The binder covers a stretch of helix and the loops beside it on a flavodoxin-like fold domain-containing protein from Helicobacter. It is a nanobody, with binding loops CDR1, CDR2 and CDR3 set on a framework. All structures and effects described here are computational predictions for the interface, not measurements.

Target sequence: MSILVVLAHPNLSTQSRVNKALKEALSSTSVEISDLYAQYPNFKIDIAGEQDKLIKAKSLVFQFPMFWYSCPALLKQYFDDVLTYGFVYGSKGKALADKTFALAISLGAREGDFQGKFSLESVLTPFRAISHFIGTKYAAPFLTYDTGNLSDTALQAQARGYQEWVKGLA

Starting nanobody: QVQLVESGGGLVRPGGSLRLSCAASGSIDDFELMGWYRQAPGKQRELVARILNSGFIGYADSVKGRFTISRDNAKNAVYLQMNSLKPEDTAVYYCNAFDSDKDRKNYWGQGTQVTVSS

Computed backbone of the complex, before any changes:
Amino acid sequence: MSILVVLAHPNLSTQSRVNKALKEALSSTSVEISDLYAQYPNFKIDIAGEQDKLIKAKSLVFQFPMFWYSCPALLKQYFDDVLTYGFVYGSKGKALADKTFALAISLGAREGDFQGKFSLESVLTPFRAISHFIGTKYAAPFLTYDTGNLSDTALQAQARGYQEWVKGLA
Amino acid sequence: QVQLVESGGGLVRPGGSLRLSCAASGSIDDFELMGWYRQAPGKQRELVARILNSGFIGYADSVKGRFTISRDNAKNAVYLQMNSLKPEDTAVYYCNAFDSDKDRKNYWGQGTQVTVSS
């Protein structure tokens, strides 16, 4: 089993009930977690080390809260710094080809909030474009809506579903 | 089943050089990745250098410009040339190989001690 979860939440222990529960649901599994804000609070990413984690995984999960229709800043920097020429693009840059690329996103918004002006699919297009460009297979995302209003019971069910969804990416 | 055996460690003064070798008991052609990790007392194991089948090479920032990784598939070996050594480079160095295809296994050597001290 070789699944890597790249987790990006700037204040996981103090400000994320949902992402913390999702991370904890994986603690009984063999899933490897790269917690970006815990490892790199100064935004100085160990690029070679993160590339090794990506290479050794068959499935890649990017777990984050949606911030301003996108991801937290350090995850954007991770994509900018880690996905380099010669590694994932360029004539020989095929290191992540055919791996699964999956998003696990928590949102304060309700699902219905994306039925009008902007579909969630369209908001997530930049991530799908990254996945396509680096030659990975884009999986259906795991979504946790309405995070501010989840009951403890609903959150635990979501966390169990997350564990099962991650295992299914293997 | 493949065994990795490191050699070339030892004691060296600051500014000196060492060359580490990692010999594999079988063909290394199928390994997607070969490289070197190190672990200093009280610290987590960290990547030092790695080389992919494609020829793509990565180095930790702390060793860039001082260390050079290379591989010789005919000899089933990977090398780490370490120049301008610093006391901070003191660690046990481990050879690592990763087979991406059949079993997706990490293979590790037993480690070789490098000590940089006056």

Numbering runs sequentially along each chain, not by an antibody scheme. Each variant is made from the template, the best design so far, and compared with it.

## Variant 1

Q: What follows from E to G at position 32 in CDR1, plus S to A at position 54 in CDR2?

A: Computed binding drops sharply. Binder E32 rests against target I55, and glycine, lacking a side chain, loses that contact. Position 54 only grazes target K92 either way. Lost packing is the likelier cause, though neither mutation is isolated.

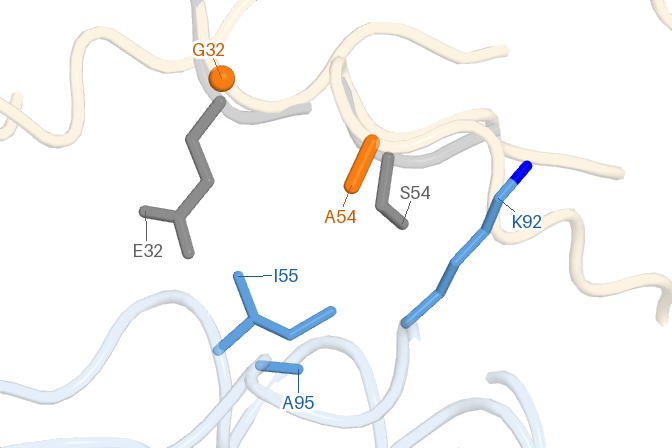
E to G at position 32 and S to A at position 54 near target I55, K92 and A95, with old side chains gray, new ones orange and target residues blue. Only one of the repeated predictions is pictured each time, with dashes for its possible hydrogen bonds; the description keeps to bonds found in a majority of the models.

## Variant 2

Q: What about F to A at position 56, in CDR2?

A: It is predicted to bind much worse. The ring lies against target Q51, G86 and F87, whereas alanine just brushes G86. A methyl group seems too small to cover this patch.

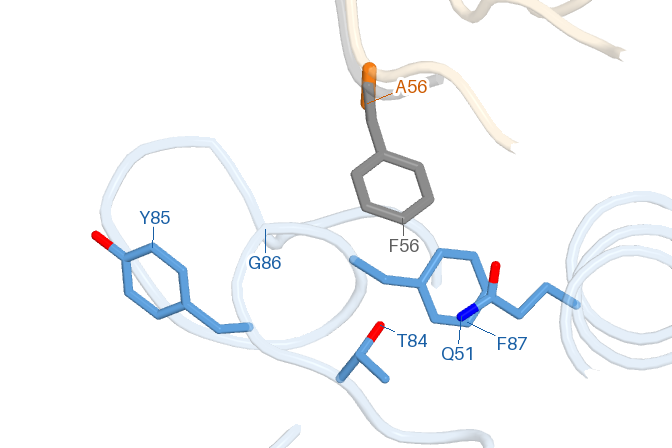
F to A at position 56, with target Q51, G86 and F87.

## Variant 3

Q: How does N to Y at position 106, in CDR3, fare?

A: It underperforms badly in silico. Binder N106 hydrogen-bonds to target K56 and packs against it. With tyrosine, the complex cannot be modelled reliably, so crowding by the ring is only a guess.

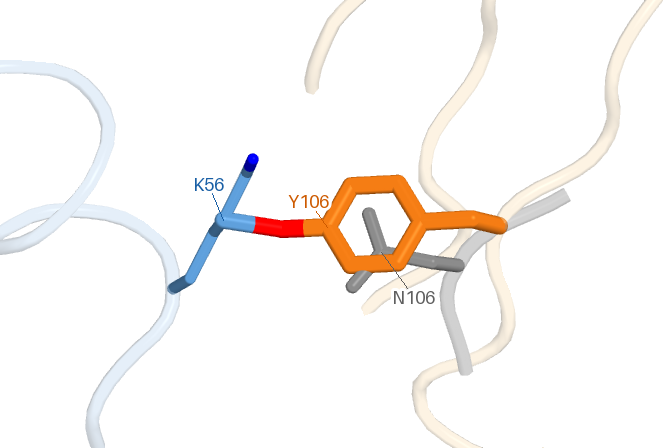
N to Y at position 106, with target K56.

## Variant 4

Q: What does F to L at position 56 do?

A: Computed binding is about unchanged, and the template stays. Leucine keeps the packing on target F87 but not on Q51 or G86, and binder R50 loses its hydrogen bond to the backbone of target A48. Reaching F87 may be what separates leucine from alanine.

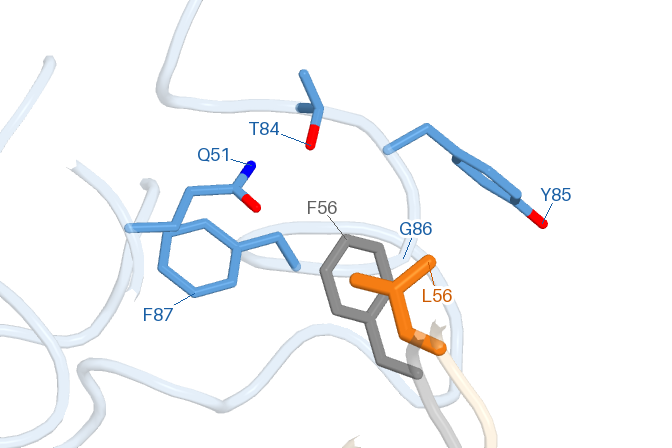
F to L at position 56, with target Q51, G86 and F87.

## Variant 5

Q: What comes of Y to Q at position 59 in CDR2, with N to R at position 106?

A: The predicted effect is strongly negative. Binder Y59 hardly reaches target A48, while N106 bonds to target K56. No dependable binding arrangement emerges. Arginine might repel the positive lysine, but either mutation could be responsible.

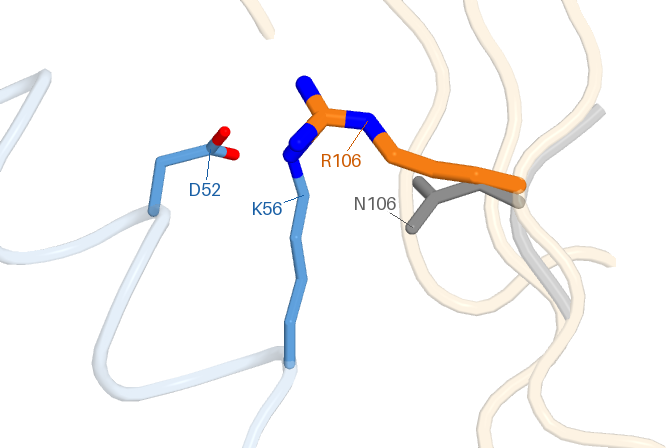
N to R at position 106, with target D52 and K56.

## Variant 6

Q: And S to I at position 54?

A: This variant is predicted to bind far worse. Isoleucine, like serine, merely skims target K92, so the contacts do not explain the loss.

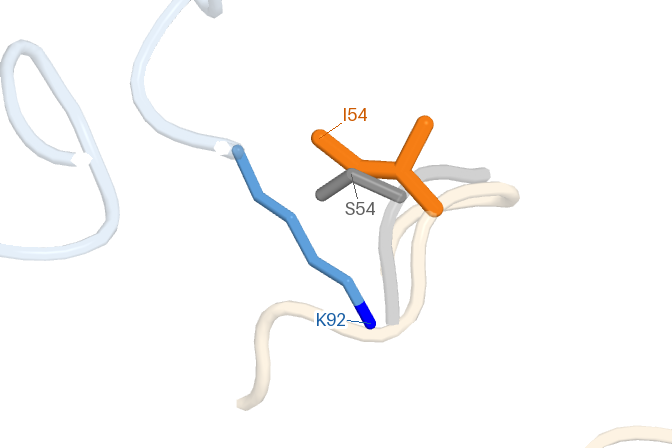
S to I at position 54, with target K92.

## Variant 7

Q: What happens with S to Y at position 54 and F to Y at position 56?

A: The pair outperforms in silico and becomes the template. Binder Y54 now packs on target K92 and hydrogen-bonds to the backbone of G86. Binder Y56 still covers target G86 and F87, and hydrogen-bonds to Q51 and T84. Elsewhere, binder F98 gains packing on target I55, while binder Y37 loses its bond to target K56. A ring tipped with a hydroxyl seems to suit this partly polar surface, though the two tyrosines' shares are unknown.

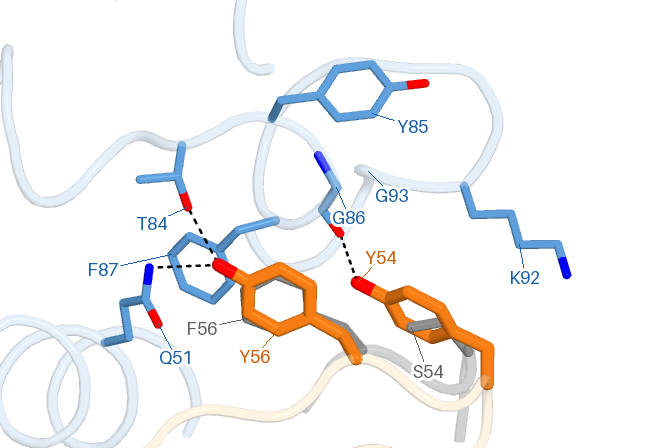
S to Y at position 54 and F to Y at position 56, with target Q51, T84, G86, F87 and K92.

## Variant 8

Q: How do L to G at position 52 and Y to K at position 56, both in CDR2, play out?

A: Computed binding falls steeply. The mutations remove the leucine lying on target I55 and the ring covering target G86 and F87. No trustworthy complex is predicted, and either loss could account for that.

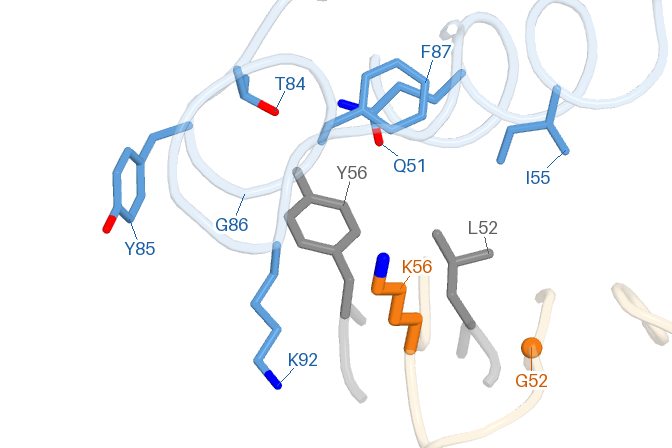
L to G at position 52 and Y to K at position 56, with target Q51, I55, T84 and F87.

## Variant 9

Q: What about Y to I at position 56, with R to Q at position 104 in CDR3?

A: It underperforms by a wide margin in silico. Isoleucine only grazes target G86, and binder R50 and Y54 lose their bonds to the target backbone. Binder R104 hydrogen-bonds to the backbone of target K56 and A57 and packs on K58, all of which glutamine scarcely reaches. Both sites loosen, so neither can be singled out.

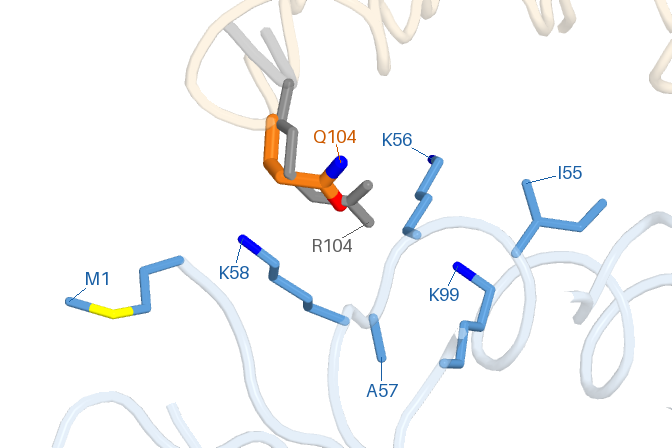
R to Q at position 104, with target K56, A57 and K58.

## Variant 10

Q: What results from G to R at position 58 in CDR2 and N to S at position 96 in CDR3?

A: The predicted effect is large and negative. Arginine packs on target I47 and A48, where glycine only brushes A48, but serine loses the hydrogen bond to target K56. In the binder framework, Y37 loses its bond to target D52, and L47 its packing on A48 and G49. The arginine may displace the framework, though the serine could also contribute.

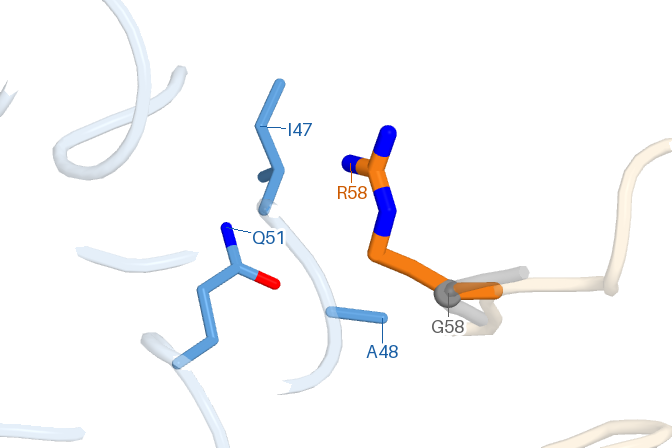
G to R at position 58, with target I47, A48 and Q51.

## Variant 11

Q: How does G to N at position 58 fare alone?

A: Computed binding goes down a long way. Asparagine packs on target A48 and bonds to Q51, and binder Y56 gains packing on Q51. However, binder L47 leaves target G49 and D52, and binder R50 loses its backbone bond to A48. Both side chains tried here accompany lost framework contacts, suggesting that glycine lets the helix sit close.

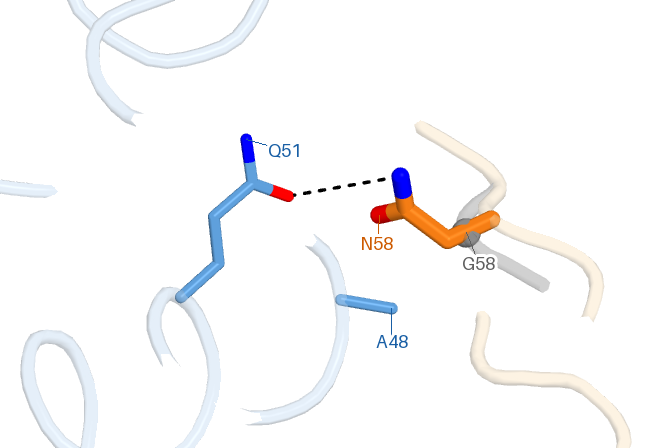
G to N at position 58, with target A48 and Q51.

## Variant 12

Q: What do Y to S at position 56 and R to L at position 104 bring?

A: The variant is predicted to bind much worse, and its placement is uncertain. Serine removes the ring over target F87, and leucine cannot make arginine's side-chain bonds to the backbone of target K56 and A57. Given alanine's result at position 56, serine alone might explain the drop.

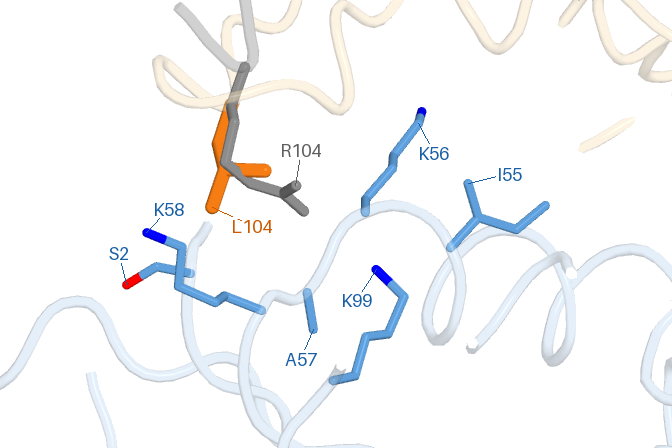
R to L at position 104, with target K56, A57 and K58.

## Variant 13

Q: What follows from R to F at position 104 and N to D at position 106?

A: Computed binding goes up, and both mutations enter the template. Phenylalanine trades backbone hydrogen bonds for packing across target K56, A57 and K58, and removes a positive charge near target K99. Aspartate still packs on K56, now with a salt bridge in place of asparagine's hydrogen bond. Both plausibly suit this lysine-rich patch, but neither is tested alone.

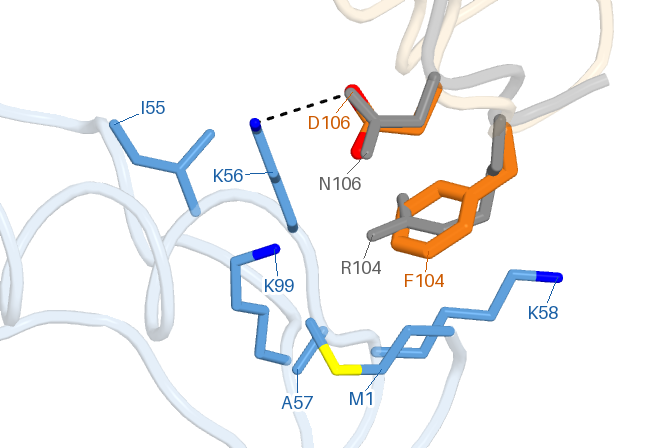
R to F at position 104 and N to D at position 106, with target K56, A57, K58 and K99.

## Variant 14

Q: And F to Y at position 104?

A: The predicted effect is roughly neutral, so phenylalanine stays. Either ring lies on target K56, A57 and K58, and the hydroxyl adds no hydrogen bond to the target.

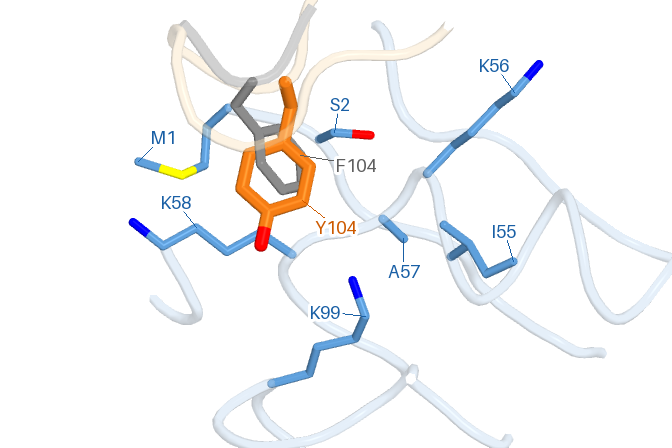
F to Y at position 104, with target K56, A57 and K58.

## Variant 15

Q: What does Y to I at position 56 do by itself?

A: It underperforms heavily in silico. The bonds to target Q51 and T84 and the packing on F87 vanish, leaving a glancing touch on G86. Binder R50 and Y54 again lose their backbone bonds. Since leucine reaches F87 on an earlier template, shape probably matters as well as hydrophobicity. This mutation could also account for the drop in variant 9.

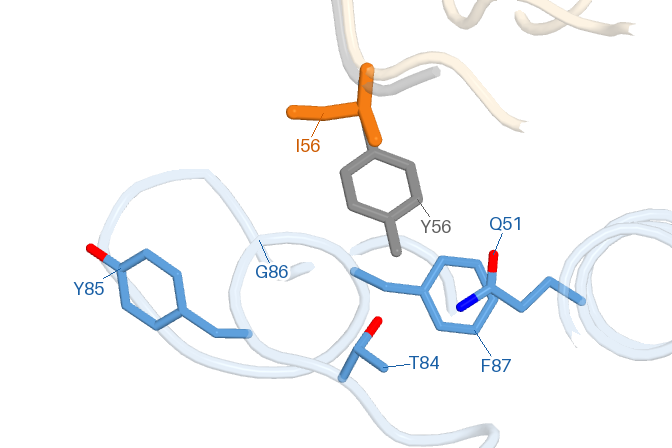
Y to I at position 56, with target Q51, T84, G86 and F87.

## Variant 16

Q: How does E to F at position 32 fare?

A: It is predicted to bind better and becomes the template. Glutamate by now only skims target I55 and A95, while phenylalanine packs on both. These nonpolar residues likely prefer a hydrophobic ring to a charge.

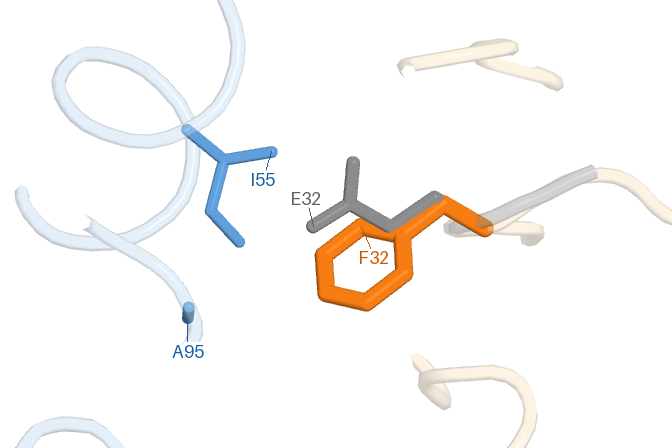
E to F at position 32, with target I55 and A95.

## What this target wants

The best design overall is variant 16, which carries F32, Y54, Y56, F104 and D106. Its interface is modelled with confidence, and it is predicted to bind far better than the starting nanobody.

Final nanobody: QVQLVESGGGLVRPGGSLRLSCAASGSIDDFFLMGWYRQAPGKQRELVARILNYGYIGYADSVKGRFTISRDNAKNAVYLQMNSLKPEDTAVYYCNAFDSDKDFKDYWGQGTQVTVSS

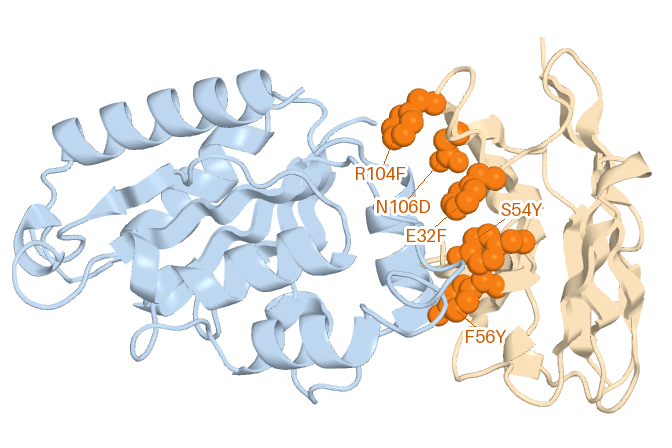
The final complex, with the target pale blue, the binder pale orange and side chains that differ from the start as orange spheres.

The predictions favor hydrophobic cover around target I55, supplied by binder F32, L33, L52 and F98. They favor tyrosines at binder positions 54 and 56, which combine packing with hydrogen bonds around target G86. Near target K56, they favor an aromatic ring at binder position 104 together with aspartate at 106, alongside the hydrogen bond from N96. Binder Y37, L47 and R50 hold the helix around target D52, though they are never mutated here.

The predictions argue against small side chains or isoleucine at binder position 56, isoleucine at 54, tyrosine and possibly arginine at 106, and replacing glycine at 58, where new contacts come at the cost of existing ones.